Side-chain swaps in a nanobody modelled against a Flavobacteriaceae HMA domain

The target was an HMA (heavy-metal-associated) domain-containing protein from Flavobacteriaceae, possibly a single domain of a larger chain. The site combined strand, helix and loop segments, with nonpolar side chains lying among charged ones. All structures and outcomes described here were computed, and none was tested by experiment.

Target sequence: MEQLQTITFGVQGNCGMCKSTIEKSVNSVNGVSNSVWESEKKEIEISFNASKTNETAIHNAIAASGYRTDIVPENEEAYKNLPGCCKYTK

Starting nanobody sequence: QVQLQESGGGLVQAGDSLRLSCAASGRISSDDYMGWFRQAPGKEREFVAASGKYTFYADSVKGRFTISRNNAKNTVYLQMNSLKPEDTAVYYCVAYLPRSRGSGNYRRYDFYWGQGTQVTVSS

In silico complex, binder last:
């Protein structure tokens, strides 16, 4: 029934406000049970049910929130709407 | 170092199809990513698609564009169907190669770019 997986990949961000937005965006994806973004390493660890979602959907959700991953660049309009402290160097 | 050469661009009419090709001169693992970005006049370069362990598409091209690879030839293709005038851009091939040195940040890949091929879609 559940196909639980844990993945890790790079996500750009500066601060605790970035952490909150990144994690909220990922946790809103149906099938994600937990996510933790580490600001020092700029990595996110995600636990999810592979029968409900996949890594592609998670990358896309992060990019749509204005944060780039190690594969998918940020949505430009979402990035522009980030608070100033969250506007990382591209 | 890898060098990328795009081909297949041209002038077409809305609704037409084009297929872009990009050949790489260096070895690229099937798990490493190759893909496409595009830059329209007056806009920043934007992501189109990438293929490697997984396949990614920009929302604006889903359902119309298909990325594929021939790993034996180190070649990535972009099949572009139902072209629209807003698809007009220079299309750049990109290779995402794993970093051998840590720069510390989120980046696990260095990006290597081709020279670009022009796609123009007239209405």
């Amino acid at each position: 029934m559940e196909q639980l997986q844990t993945i890790t990949f790079g996500v750009q961000g500066n601060c605790g406000m970035c952490k909150s937005t990144i994690e909220k965006s990922v946790n809103s994806v149906n099938g994600v049970s937990n996510s933790v973004w580490e600001s020092e390493k700029k990595e996110i660890e995600i636990s999810f049910n592979a029968s409900k979602t996949n890594e592609t959907a998670i990358h896309n959700a992060i990019a749509a929130s204005g944060y780039r991953t190690d594969i998918v660049p940020e949505n430009e309009e979402a990035y522009k709407n980030l608070p100033g402290c969250c506007k990382y160097t591209k | 170092q890898v060098q990328l050469q795009e081909s297949g661009g041209g002038l077409v009419q809305a609704g037409d199809s084009l297929r872009l090709s990009c050949a790489a001169s260096g070895r690229i693992s099937s798990d490493d990513y190759m893909g496409w970005f595009r830059q329209a006049p007056g806009k920043e370069r934007e992501f189109v698609a990438a293929s490697g362990k997984y396949t990614f598409y920009a929302d604006s091209v889903k359902g119309r564009f298909t990325i594929s690879r021939n790993n034996a030839k180190n070649t990535v293709y972009l099949q572009m169907n139902s072209l629209k005038p807003e698809d007009t851009a220079v299309y750049y091939c990109v290779a995402y190669l794993p970093r051998s040195r840590g720069s510390g940040n989120y980046r696990r890949y260095d990006f290597y770019w081709g020279q670009g091929t022009q796609v123009t879609v007239s209405s």

Numbering runs sequentially along each chain, not by an antibody scheme, and all swaps were in the nanobody's binding loops, CDR1 to CDR3. Initially, the binder's Tyr33, Phe56, Tyr96 and Tyr109 surrounded the target's Ile71, while framework residues Phe37 and Phe47 rested on the target's Pro73. The starting design served as the current lead until another surpassed it.

The first design placed phenylalanine at Tyr33 in CDR1 and, in CDR3, phenylalanine at Tyr106, histidine at Arg107 and alanine at Tyr109. It underperformed badly in silico and had no reliable pose. Alanine removed a ring that had covered the target's Asp70 and Ile71, and both phenylalanines lacked tyrosine's hydroxyl, but these losses could not be weighed separately.

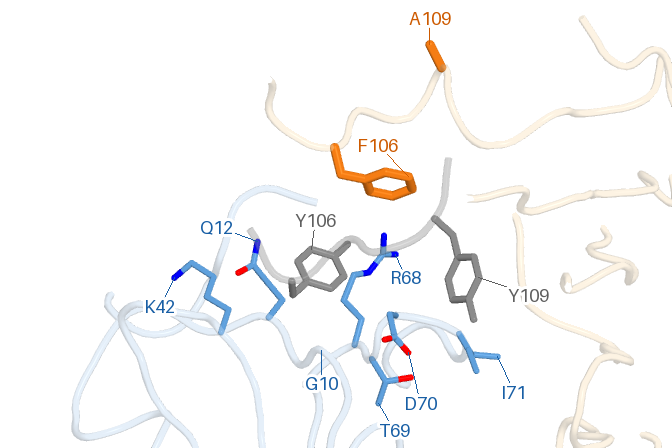
Phenylalanine at binder position 106 and alanine at 109, overlaid on the earlier pose near target Gln12, Asp70 and Ile71, with old side chains gray, new ones orange and target residues blue. The close-ups each come from a single predicted structure, whose polar contacts are dashed; some don't hold up in repeat predictions, and the text doesn't count them.

Tyrosine in place of Asp32 (CDR1), leucine in place of Tyr54 (CDR2), alanine in place of Leu97 and histidine in place of Arg107 (both CDR3) had a positive predicted effect. Leucine kept contact with the target's Glu55 without tyrosine's hydrogen bond, and positions 32 and 97 made no lasting contact before or after. Histidine removed a positive charge near the target's Arg68, which may have eased repulsion. All four swaps were carried forward as the current lead.

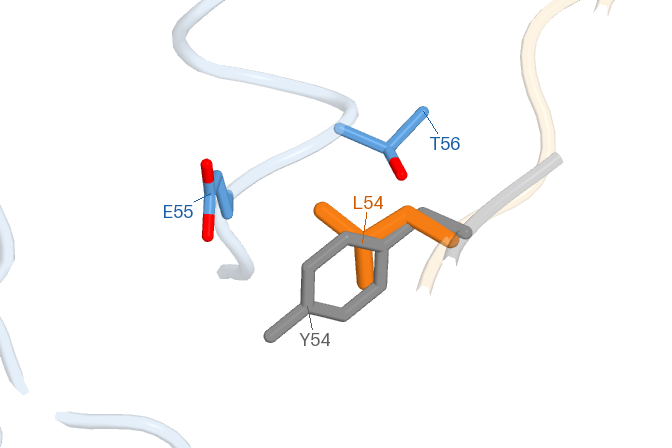
Leucine in place of Tyr54, with target Glu55 and Thr56.

Arginine in place of Asn105 in CDR3 was predicted to be tolerated, with essentially no change. Asparagine had only grazed the target's Lys41 and Glu43, whereas arginine formed a salt bridge with Glu43. The cost of desolvating and ordering a long charged side chain may have offset that gain. The swap was not kept.

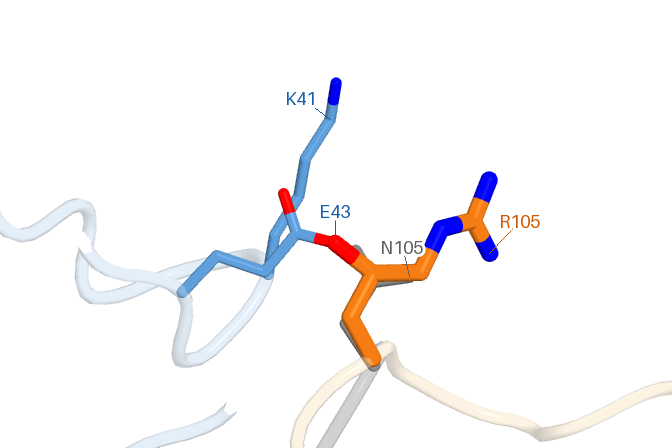
Arginine in place of Asn105, with target Lys41 and Glu43.

Phenylalanine for Tyr96, glutamate for Gly104, isoleucine for Asn105 and proline for Tyr106, all in CDR3, gave a design that was inferior by the score. Phenylalanine still touched the target's Ile71 but could not supply tyrosine's hydrogen bond to its backbone. The pose shifted, with Ile105 taking over much of the target surface vacated by Tyr106, around Val11, Gln12 and Arg68. The binder's Arg108 also lost a salt bridge to the target's Asp70. The current lead stood.

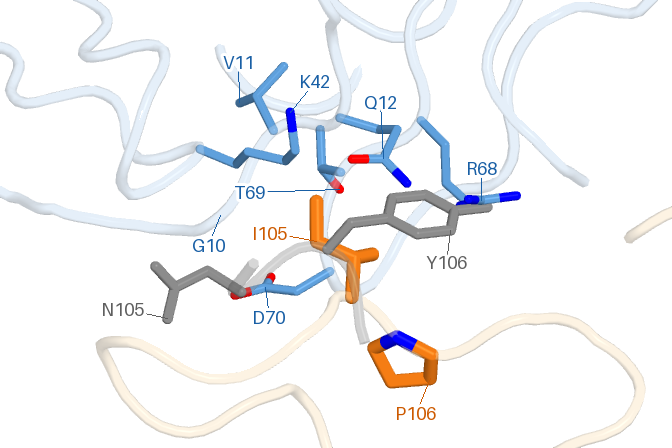
Proline at 106 and isoleucine at 105, with the old binder overlaid on the new pose, near target Val11, Gln12 and Arg68.

A design with lysine in place of Arg99, glutamate in place of Gly104, arginine in place of Asn105 and tyrosine in place of Arg108, all in CDR3, outperformed the current lead in silico. Only the tyrosine engaged the target steadily. It gave up arginine's salt bridge to Asp70, but lay against the target's Gly10, Lys42 and Asp70 and hydrogen-bonded to the backbone of Val11 and Lys42. The binder's His107 now met the target's Thr8 and Phe9 and paired backbone to backbone with Gly10, while the binder's Tyr106 withdrew. Closer pairing with the target's strand plausibly explained the gain, although no swap was isolated. This became the current lead.

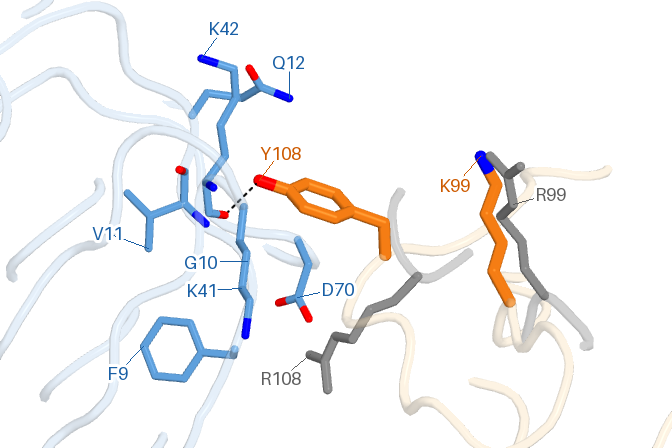
Tyrosine at 108 and lysine at 99, with target Gly10, Val11, Lys42 and Asp70.

Leucine for Thr55 and threonine for Phe56 in CDR2, with leucine for Tyr96 and arginine for His107 in CDR3, were predicted to be severely damaging. The binder could not be placed with confidence. Phe56 had spanned the target's Thr56, His59, Ile71 and Val72, a surface probably too broad for threonine, and leucine could not reproduce the hydrogen bond from Tyr96.

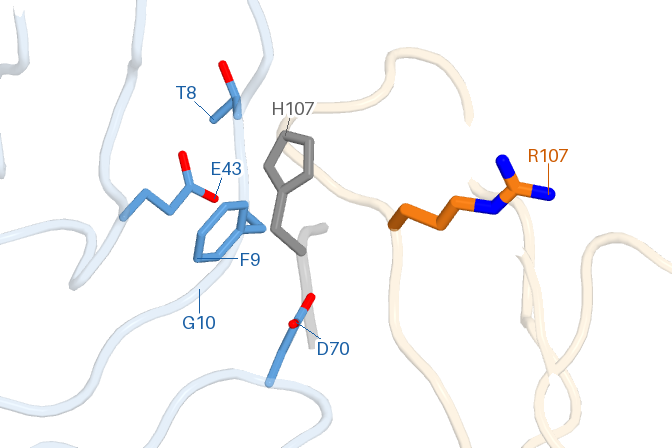
Arginine in place of His107, overlaid on the earlier pose near target Thr8, Phe9 and Gly10.

Another design combined glycine in place of Tyr33, phenylalanine in place of Ala50 (CDR2), aspartate in place of Tyr96 and histidine in place of Tyr108. The predicted effect was strongly negative, and no dependable pose emerged. Two rings were removed from the target's Ile71, one replaced by a charge ill suited to a nonpolar neighbor. Histidine was also probably too short to make the hydrogen bonds of Tyr108.

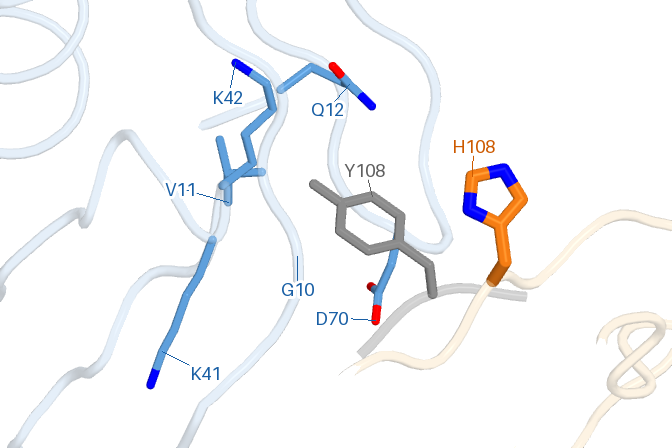
Histidine in place of Tyr108, overlaid on the earlier pose near target Val11, Lys42 and Asp70.

With leucine for Tyr33, glutamine for Thr55, serine for Phe56 and phenylalanine for His107, binding was predicted to weaken sharply. The binding mode became uncertain. Leucine and serine offered less surface around the target's Ile71, and phenylalanine lacked the ring nitrogens that let histidine hydrogen-bond along the target's strand.

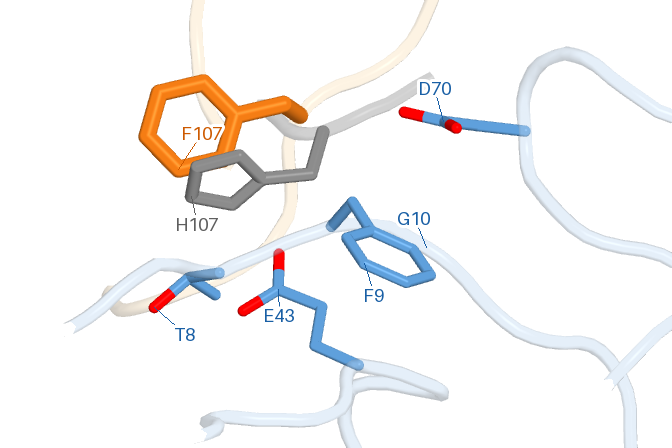
Phenylalanine in place of His107, overlaid on the earlier pose near target Thr8, Phe9 and Glu43.

Proline at Tyr33, isoleucine at Phe56, phenylalanine at Tyr108 and arginine at Tyr109 made a design far inferior by the score. It had no trustworthy pose. Three aromatic contacts with the target's Ile71 were altered at once, and position 108 lost the hydroxyl available for bonding to the target's backbone.

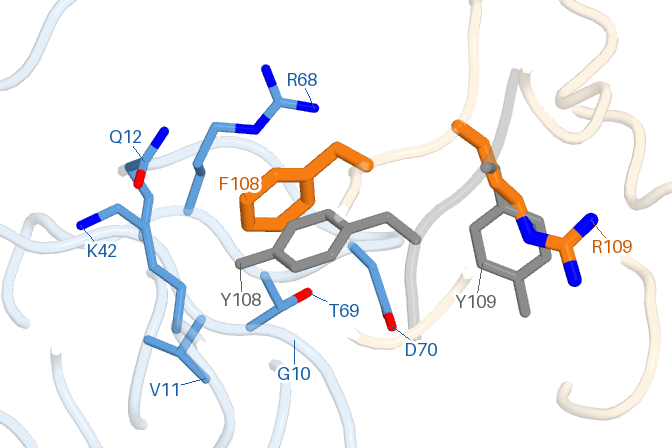
Phenylalanine at 108 and arginine at 109, with target Val11, Lys42 and Asp70.

Tyrosine in place of Leu54, glycine in place of Phe56, leucine in place of Tyr96 and phenylalanine in place of His107 underperformed in silico. The binder adopted a different pose, in which Tyr54 left the target's Glu55 for Arg68, Pro73 and Glu74, hydrogen-bonding to the last. Leu96 touched the target's Ile71 and Val72 without a hydrogen bond, and positions 56 and 107 disengaged. The new contacts apparently did not repay those lost.

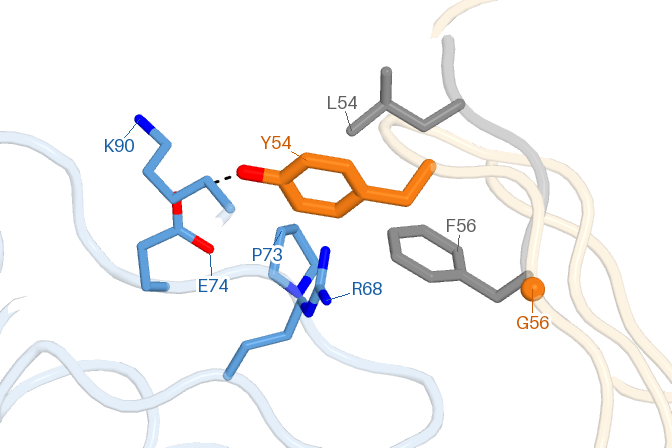
Tyrosine at 54 and glycine at 56, with the old binder overlaid on the new pose, near target Arg68, Pro73 and Glu74.

Tyrosine for Leu54, isoleucine for Thr55, lysine for Arg105 and glutamine for Tyr109 were predicted to be highly damaging, leaving the pose unresolved. Tyrosine at 54 had been compatible with the starting pose, and positions 55 and 105 made little contact. Loss of the Tyr109 ring from the target's Asp70 and Ile71 was therefore the likeliest cause, though unproven.

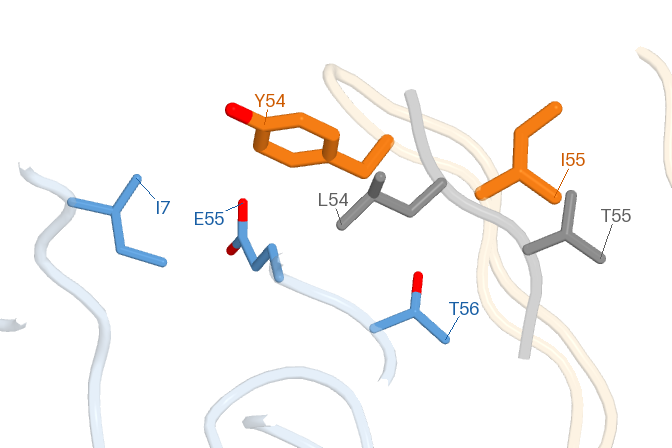
Tyrosine at 54 and isoleucine at 55, with target Ile7, Glu55 and Thr56.

The design with phenylalanine in place of both Tyr33 and Tyr109, valine in place of Phe56 and arginine in place of Tyr96 underperformed by a wide margin in silico. Its placement was unreliable despite the two conserved rings. Valine probably covered too little of the target's helix, and arginine brought a charge to the contact with the target's Ile71.

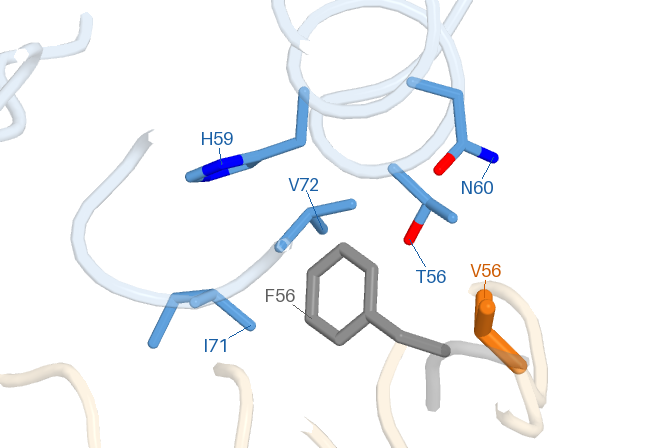
Valine in place of Phe56, with target Thr56, His59, Ile71 and Val72.

Leucine in place of Tyr106 was predicted to be advantageous. By this stage Tyr106 had no stable contact with the target, and leucine made none either, so direct contacts did not explain the result. Nearby, the binder's Glu104 gained a salt bridge with the target's Lys41, suggesting that the smaller side chain let CDR3 settle differently. This design became the current lead.

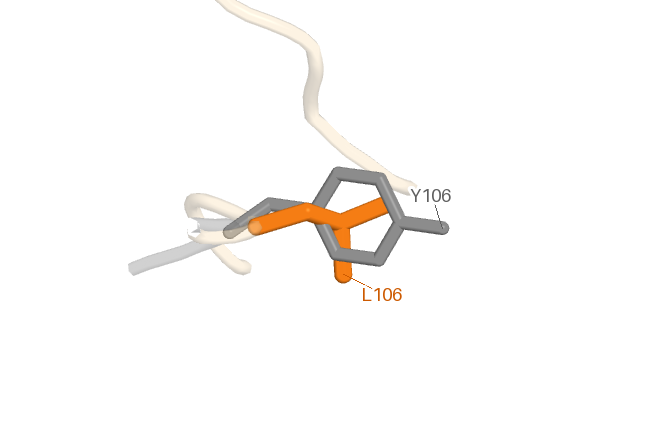
Leucine in place of Tyr106, with no target residue close enough to be drawn.

Threonine for Leu54, aspartate for Phe56, arginine for Tyr109 and tyrosine for Phe111 (CDR3) had a large negative predicted effect. No convincing pose remained. Phe111 had only brushed the target's Asp70, so the likelier problem was the exchange of two rings for charged groups beside the target's Ile71, where burial would be costly.

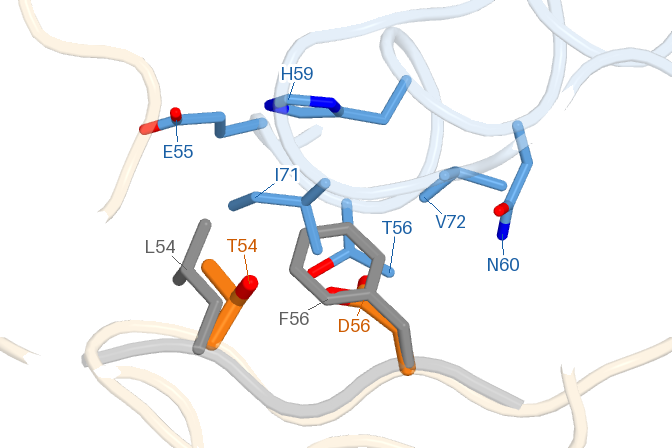
Aspartate at 56 and threonine at 54, overlaid on the earlier pose near target Glu55, His59 and Ile71.

Arginine in place of Leu54, His107 and Tyr108, together with aspartate in place of Tyr109, was predicted to weaken binding greatly. Although the target's Glu55, Glu43 and Asp70 offered partners for arginine, the complex was not confidently modelled. The swaps removed three consecutive CDR3 rings and may have set aspartate against the like-charged Asp70.

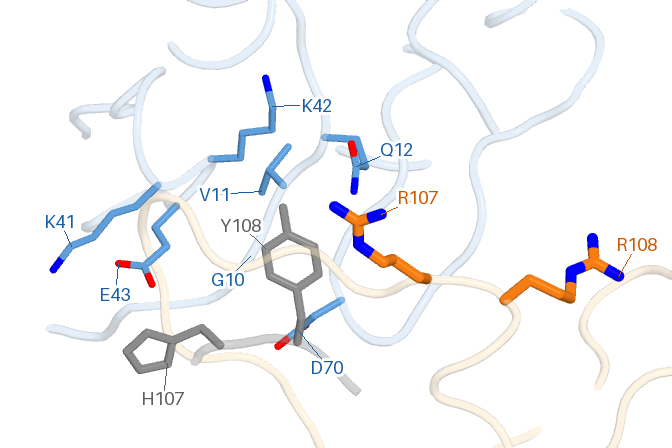
Arginine at 107 and 108, overlaid on the earlier pose near target Gly10, Lys42, Glu43 and Asp70.

Phenylalanine at Leu54, arginine at Phe56, lysine at Tyr96 and leucine at Tyr108 were markedly inferior by the score, with no well-defined pose. Two flexible, charged side chains replaced rings on the target's Ile71, and leucine could not make tyrosine's side-chain hydrogen bonds near the target's Val11 and Lys42.

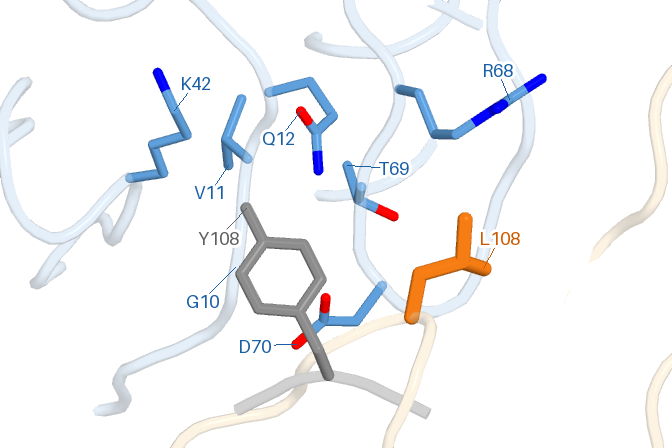
Leucine in place of Tyr108, with target Gly10, Val11, Lys42 and Asp70.

Glycine in place of Phe56, on its own, was predicted to be severely damaging. Removing the ring from the target's Thr56, His59, Ile71 and Val72 was enough to leave the pose in doubt. This suggested that its loss had contributed to the earlier poor results at this position, although glycine may also have loosened CDR2.

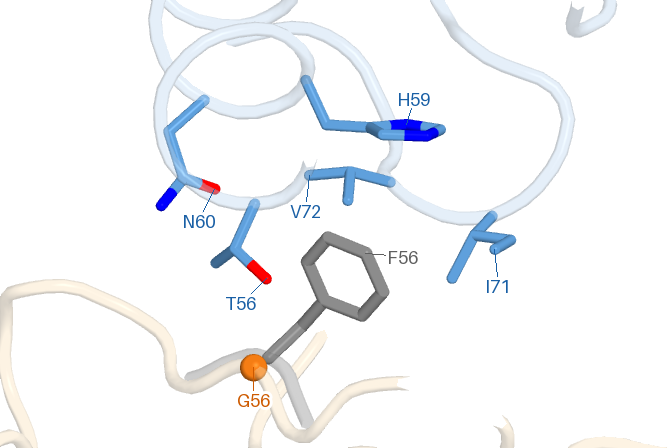
Glycine in place of Phe56, overlaid on the earlier pose near target Thr56, His59, Ile71 and Val72.

The best design overall was the one that introduced Leu106, retaining Tyr32, Leu54, Ala97, Lys99, Glu104, Arg105, His107 and Tyr108 from earlier swaps. It was far superior to the start by the score, and its interface was predicted with confidence.

Final nanobody sequence: QVQLQESGGGLVQAGDSLRLSCAASGRISSDYYMGWFRQAPGKEREFVAASGKLTFYADSVKGRFTISRNNAKNTVYLQMNSLKPEDTAVYYCVAYAPKSRGSERLHYYDFYWGQGTQVTVSS

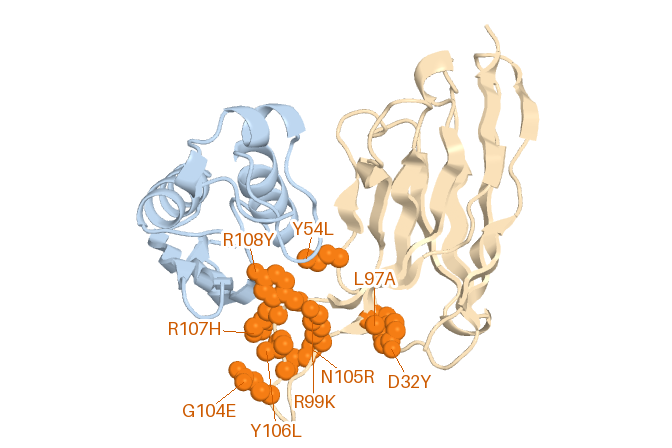
The whole final complex, with the target pale blue, the binder pale orange and side chains that differ from the start as orange spheres.

For this target, the predictions favored an aromatic cluster around its Ile71, formed by the binder's Tyr33, Phe56, Tyr96 and Tyr109, with framework Phe37 and Phe47 on the adjacent Pro73. The evidence was most direct for a large ring at 56. Tyrosine at 96 added a hydrogen bond to the target's backbone.

They also favored His107 along the target's strand at Thr8 to Gly10, and Tyr108 bonded to the backbone of its Val11 and Lys42, though neither was tested alone. At the margins, leucine was sufficient at 54 and preferable to a disengaged tyrosine at 106, while the binder's Glu104 and Glu44 paired with the target's Lys41 and Lys90. The predictions argued against small or charged side chains in the aromatic cluster, against dropping hydroxyls that reached the target's backbone, and against assuming that an extra salt bridge would be a gain.